# Mutations in a minibinder against a WYL domain-containing protein

The target is a WYL domain-containing protein.

Target sequence: MNNIICSAISSRKILRFYYNGGYITVEPYCHGIGRTGNELLRAFQIGGYSESGNPVHWKLFSVNKISNISITDEEFPGYRPEYNPKDPAMDKIYCCV

Starting binder sequence: SAEERARRRRIAQRAAEEAIRRWRRERRPREAVRVAREFINVHAGYLDVDTDNKLQDVLEEAQRALAQ

Structure prediction before any mutation:
Amino acid sequence: MNNIICSAISSRKILRFYYNGGYITVEPYCHGIGRTGNELLRAFQIGGYSESGNPVHWKLFSVNKISNISITDEEFPGYRPEYNPKDPAMDKIYCCV
Amino acid sequence: SAEERARRRRIAQRAAEEAIRRWRRERRPREAVRVAREFINVHAGYLDVDTDNKLQDVLEEAQRALAQ
């Protein structure tokens, strides 16, 4: 799982995956391990399913709940101003923009 | 210590959940933006995934209300 995520982050490619009942499309920014030892992905969602009805915003994903992940051919710039590369949800960062 | 970190996690998690309930109950957008940013930027390491996402939702909703 983390190989494809870090590949997408380092190449700044948009990811598509299934999560919590729907497919979503995201710009992946940071992948690491949280304080409880679980693998996390911080991403900006740009489309797809959203429980809140707001599918365009920052999200945090538990990697173990991601399925059917694929890297798309679409790139993203990687300079969203709200992004914190020292993500405070992460105890250890594997890769980030 | 591990016990101290676990205690701090429980306190931060409960405080974040109360902030989310307060937004839903009181709908004070300037206060909600300030509080949500504090948790997202300062205390996020103590919050579970669902709580982090709910705070992001609070922030976005409160910012939208201020823009109206």

All the structures and effects on binding described here are computed predictions, not laboratory measurements.

## Step 1: N53I

With N53I, made in helix 3 of the starting design, predicted affinity decreases sharply. In the parent, the binder's Asn53 rests against target Leu60, a strand residue, and hydrogen bonds to its backbone. Isoleucine offers a hydrophobic surface but has no side-chain group that can make this bond, and the mutant cannot be placed reliably on the target. The likely cost is leaving a backbone polar group without its partner. The starting design remains the parent.

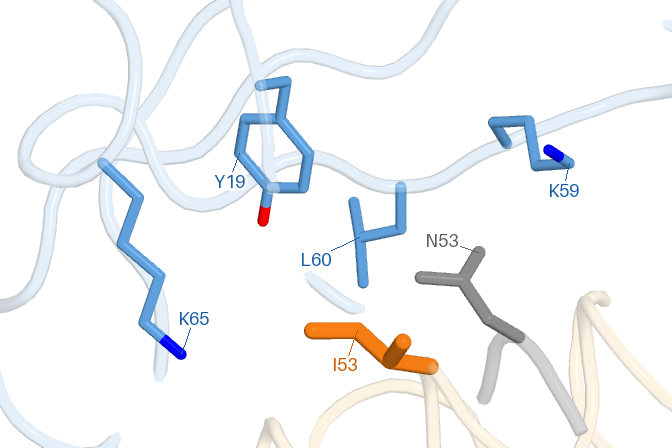
The N53I site, with the old side chain in gray, the new one in orange, and target Tyr19, Lys59, Leu60 and Lys65 in blue. Here and below, any dashes link polar atoms that lie close in one sampled model; the text follows the consensus of the predictions, so the two can differ.

## Step 2: Y46F+N53D

Y46F+N53D is expected to reduce affinity greatly. The binder's Tyr46, in helix 2, lies against target Arg35, and phenylalanine keeps the ring while dropping the hydroxyl. Aspartate nearly matches Asn53 in shape, but it is charged and cannot donate a hydrogen bond, which may suit the backbone of target Leu60 poorly. No dependable complex emerges, and the damage cannot be divided between the two mutations. Neither is kept.

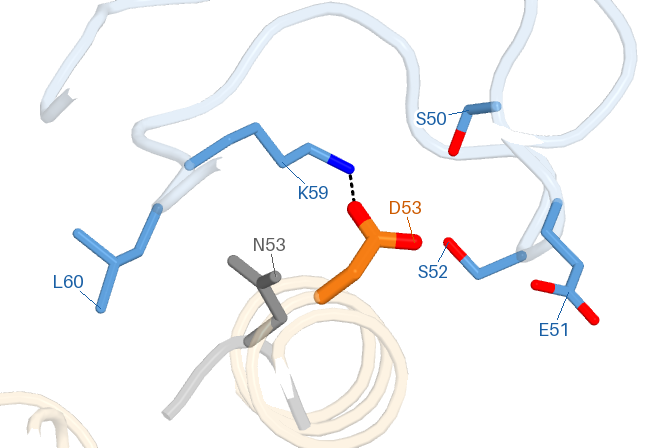
N53D beside target Ser50, Glu51, Ser52, Lys59 and Leu60.

## Step 3: R64Q

Predicted affinity decreases with R64Q, near the end of helix 3. The binder's Arg64 only grazes Asn54 in a target loop, yet replacing it with the shorter, neutral glutamine leaves the binding mode uncertain. So marginal a contact does not explain the loss. The arginine stays.

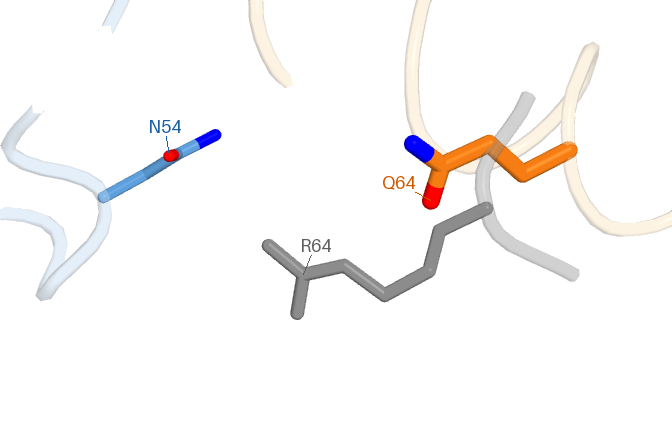
R64Q shown with target Asn54.

## Step 4: Q56E

The helix 3 mutation Q56E is expected to reduce affinity. In the parent, Gln56 is linked to target His57 by a backbone hydrogen bond. Glutamate has the same reach, but it trades the amide for a carboxylate that is costlier to remove from water and can only accept hydrogen bonds. Perhaps this part of the target strand needs the neutral amide, although the mutant's placement is too doubtful to check. The parent is unchanged.

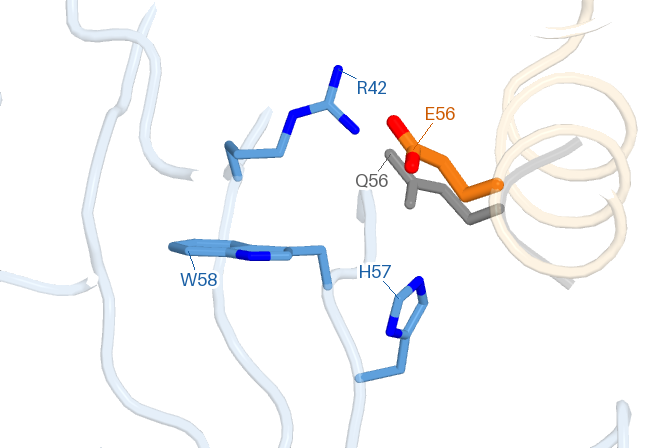
Q56E near target Arg42, His57 and Trp58.

## Step 5: Q56L

With Q56L, predicted affinity again decreases. Leucine puts a purely hydrocarbon side chain where the binder had its hydrogen bond with target His57, and no well-defined complex results. Because leucine is neutral, unwanted charge cannot account for both losses at this position. The missing glutamine amide is the simpler explanation, and Gln56 is retained.

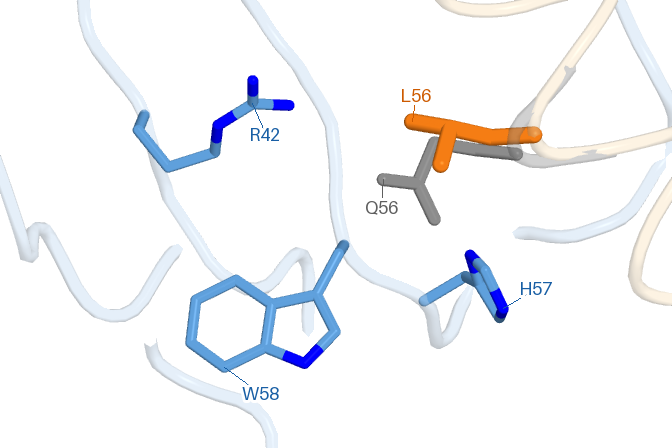
Q56L with target Arg42, His57 and Trp58 around it.

## Step 6: N53V

N53V brings a large decrease in predicted affinity and is set aside. Valine is smaller than isoleucine, but its side chain is equally unable to bond to the backbone of target Leu60, and the binder again finds no settled position. Excess bulk alone therefore seems an unlikely cause. Both replacements are nonpolar and branched at the beta carbon, so they may combine a lost hydrogen bond with an awkward shape.

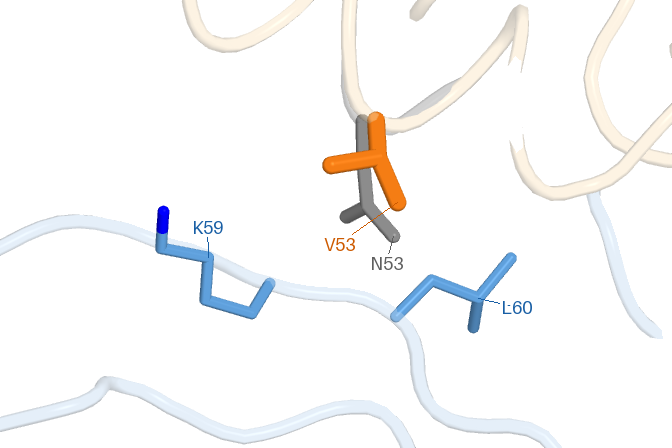
The N53V variant laid onto the parent's pose, with target Lys59 and Leu60.

## Step 7: N41H+Q56I

Together, N41H+Q56I are expected to reduce affinity. The binder's Asn41, in helix 2, makes only glancing contact with target Pro88, and histidine puts a larger ring there. Isoleucine removes the Gln56 amide beside target His57. The result agrees with the other losses at position 56, but the modelled complex is unreliable and a contribution from His41 cannot be excluded. The pair is dropped.

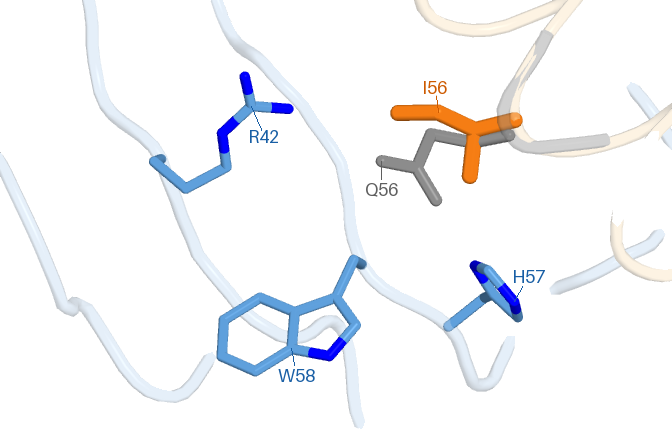
Q56I next to target Arg42, His57 and Trp58.

## Step 8: H43Y+R64K

For H43Y+R64K, predicted affinity decreases. The binder's His43, in helix 2, has no consistent partner on the target, and Arg64 just brushes target Asn54. Tyrosine enlarges the first side chain, while lysine preserves the positive charge of the second. The mutant's docking is uncertain, and the parent's contacts give no clear reason why. Both original residues stay.

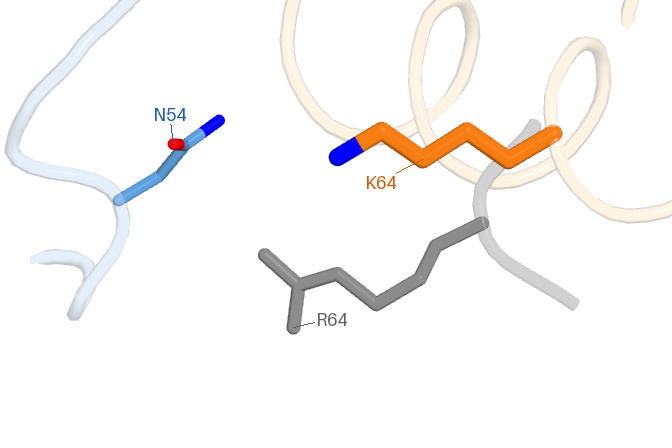
R64K alongside target Asn54.

## Step 9: D52A

D52A, in helix 3, is expected to reduce affinity. The binder's Asp52 forms a salt bridge with target Arg42 and also sits against target Leu60. Cutting it back to a methyl group removes the charge and some packing surface, and the binder no longer docks convincingly. The carboxylate probably helps hold the helix against the target's strands, so its removal would loosen the fit. Asp52 is retained.

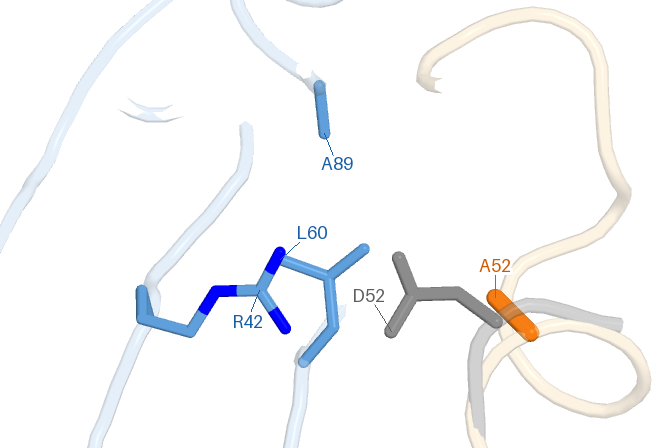
D52A among target Arg42, Leu60 and Ala89.

## Step 10: A44V+Y46R

Predicted affinity decreases steeply with A44V+Y46R, both in helix 2. The binder's small Ala44 fits against target Pro88 and Ala89, where valine may be too bulky. Arginine in place of Tyr46 swaps an aromatic ring for a positive charge next to target Arg35, inviting repulsion. Either could be responsible, and there is no trustworthy mutant complex to inspect. The starting design is still the parent.

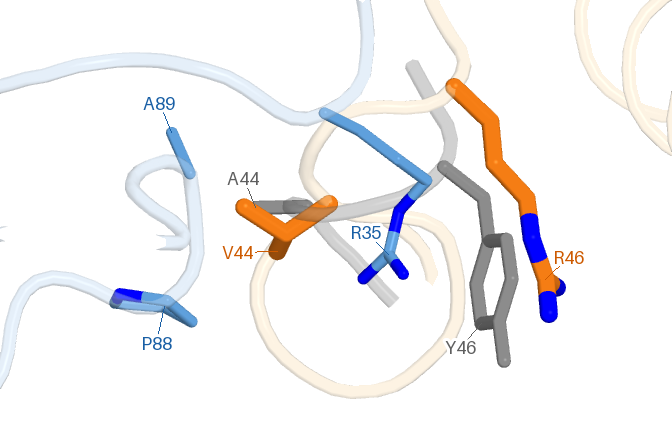
A44V+Y46R with target Arg35, Pro88 and Ala89.

## Step 11: V49L

V49L, in helix 3, is expected to reduce affinity severely. The binder's Val49 makes a hydrophobic contact with target Leu60. Leucine is also hydrophobic, but it is one carbon larger and branches farther from the backbone, and with it the binding mode becomes unclear. This suggests a snug site where shape matters as much as chemistry. Valine stays.

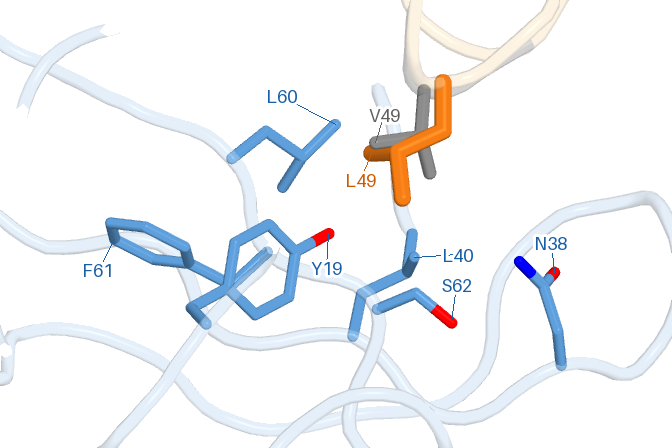
V49L surrounded by target Tyr19, Asn38, Leu40, Leu60, Phe61 and Ser62.

## Step 12: E60N

With E60N, in helix 3, predicted affinity increases greatly. The binder's Glu60 hydrogen bonds to target Asn54 and leans on target His57, and the shorter, neutral asparagine does both as well. The contacts that change lie elsewhere: binder Arg37 gains a salt bridge to target Glu82, while binder Asp57 loses one to target Lys59.

The local contacts alone do not explain the gain. One plausible reading is that a neutral side chain is cheaper to bury partly against Asn54 and His57. The E60N mutant becomes the parent.

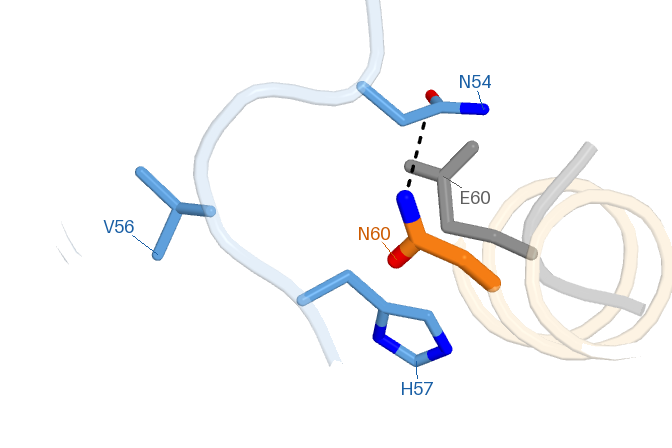
E60N facing target Asn54, Val56 and His57.

## Step 13: I40L+N60L

I40L+N60L is expected to enhance affinity by another large margin. In helix 2, binder residue 40 only skims target Pro88, whether it is isoleucine or leucine. At binder position 60, leucine gives up the hydrogen bond to target Asn54 and lies against both Asn54 and His57. Two packing contacts disappear, those of binder Gln56 with target Trp58 and binder Asp57 with target Asn54.

Amides and imidazole rings have flat faces that a hydrocarbon can cover, which may be why leucine suits these polar neighbors. Position 60 shows the clearer change in contacts, but neither mutation is tested alone. Both are carried forward.

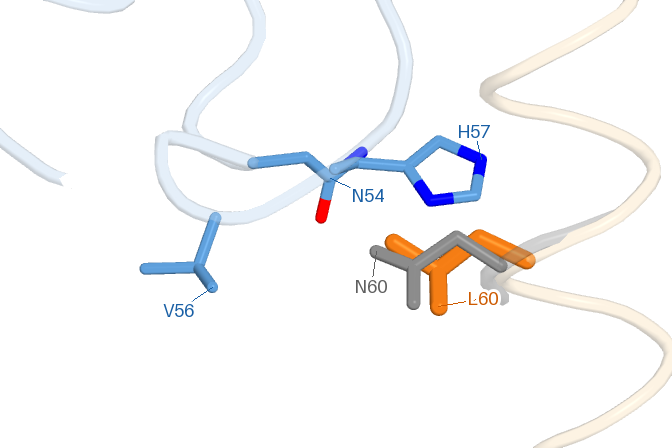
N60L beside target Asn54, Val56 and His57.

## Step 14: R5D

Predicted affinity increases with R5D, in helix 1. The binder's Arg5 has no lasting contact with the target, whereas Asp5 forms a salt bridge with target Arg35. The backbone hydrogen bond from binder Gly45 to that same arginine is lost. Reversing the charge gives helix 1 a hold on the target, and the new ion pair apparently outweighs the lost bond. R5D joins the parent.

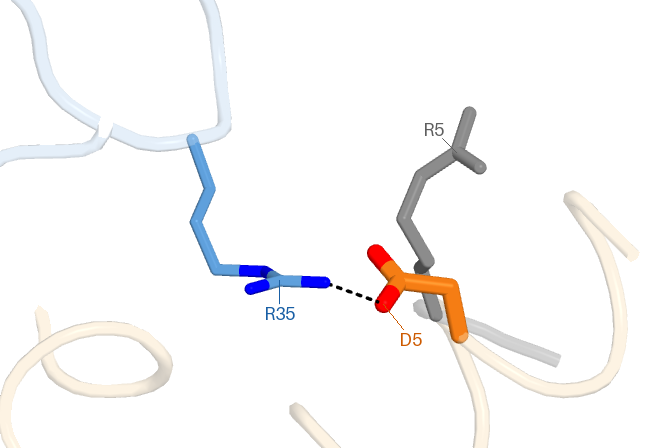
R5D shown with target Arg35.

## Step 15: I20V

I20V leaves predicted affinity essentially unchanged. This helix 1 position makes no persistent contact with the target as either isoleucine or valine. The mutation trims one carbon from a branched hydrophobic side chain away from the interface, which the binder's fold seems to tolerate. The parent keeps Ile20.

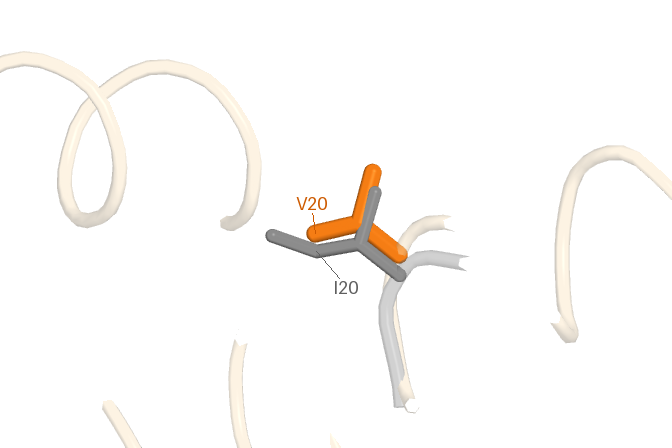
I20V, with no target residue near enough to be drawn.

## Step 16: L60V

With L60V, predicted affinity stays about the same. Valine at binder position 60 covers target Asn54 and His57 as leucine does, and binder Gln56 picks up packing against target His57 and Trp58. The site appears to accept aliphatic side chains of either size, in contrast to binder position 49, where the same two residues are far from interchangeable. The parent retains leucine.

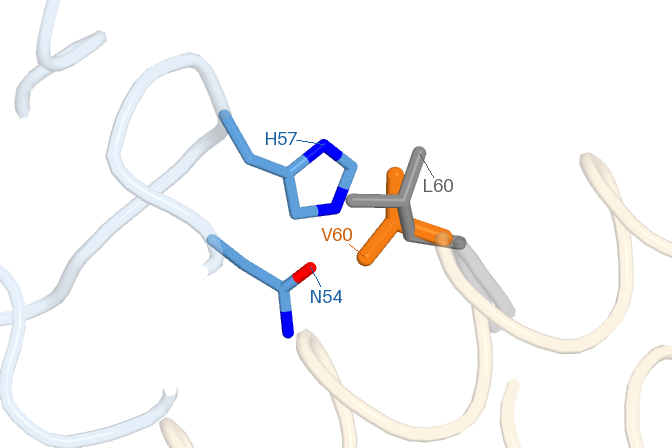
L60V against target Asn54 and His57.

## Step 17: D57I+L60K

The helix 3 pair D57I+L60K is expected to reduce affinity. In the parent, Asp57 hydrogen bonds to target Ser52 and Asn54, whereas isoleucine merely rests on Asn54. Lysine at binder position 60 keeps the contact with target His57 but loses that with Asn54, and the salt bridge between binder Arg37 and target Glu82 also disappears. The lost hydrogen bonds and the return of a charge to position 60 could both contribute. Neither mutation is kept.

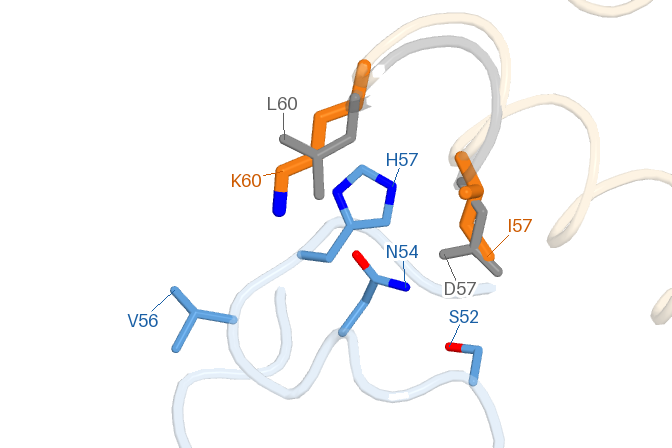
D57I+L60K with target Ser52, Asn54, Val56 and His57.

## The best design and what the target wants

The best design is the parent from step 14, which carries R5D+I40L+E60L relative to the start. Its predicted affinity is far higher than the starting design's, and its interface is modelled with confidence.

Final binder sequence: SAEEDARRRRIAQRAAEEAIRRWRRERRPREAVRVAREFLNVHAGYLDVDTDNKLQDVLLEAQRALAQ

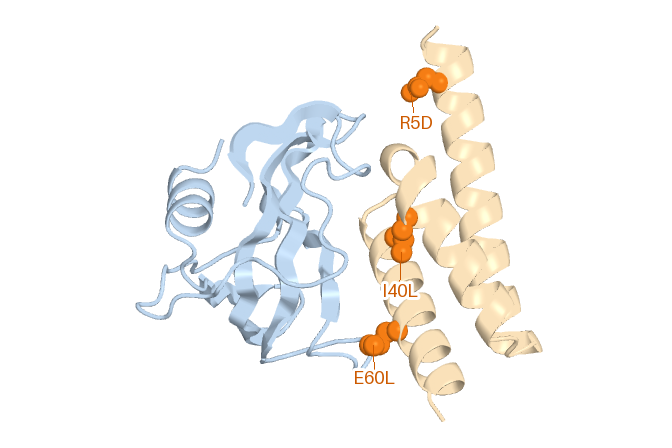
The whole final complex, with the target in pale blue, the binder in pale orange, and the side chains that differ from the start as orange spheres.

The predictions favor a close, chemically specific fit between helix 3 and the target's strands. The binder does best with a compact valine at 49 against target Leu60, an aspartate at 52 for target Arg42, an asparagine at 53 for the target Leu60 backbone, and a glutamine at 56 beside target His57. Every replacement tried at these four positions lowers predicted affinity, most severely at 49 and 53.

Farther along the helix, the predictions favor an uncharged side chain at binder position 60, with leucine or valine covering target Asn54 and His57. Polar binder residues surround it: Asp57 hydrogen bonds to target Ser52 and Asn54, and Glu61 and Arg64 also bond to Asn54.

The other helices engage target loops. Binder Ala44 fits against target Pro88 and Ala89, Gly45 makes a backbone-to-backbone hydrogen bond with that proline, and Arg37 pairs with target Glu82. Target Arg35 is met by the binder's aromatic Tyr46 and by the acidic side chain favored at position 5.

On these predictions, the binder changes to avoid are a longer side chain at 49, hydrophobic replacements for the amides at 53 and 56, an acid at 56, and removal of Asp52 or Arg64. A bulkier residue at 44, an acid at 53, a hydrophobic residue at 57 and a positive charge at 46 or 60 also look unfavorable, though each is tested only alongside another mutation.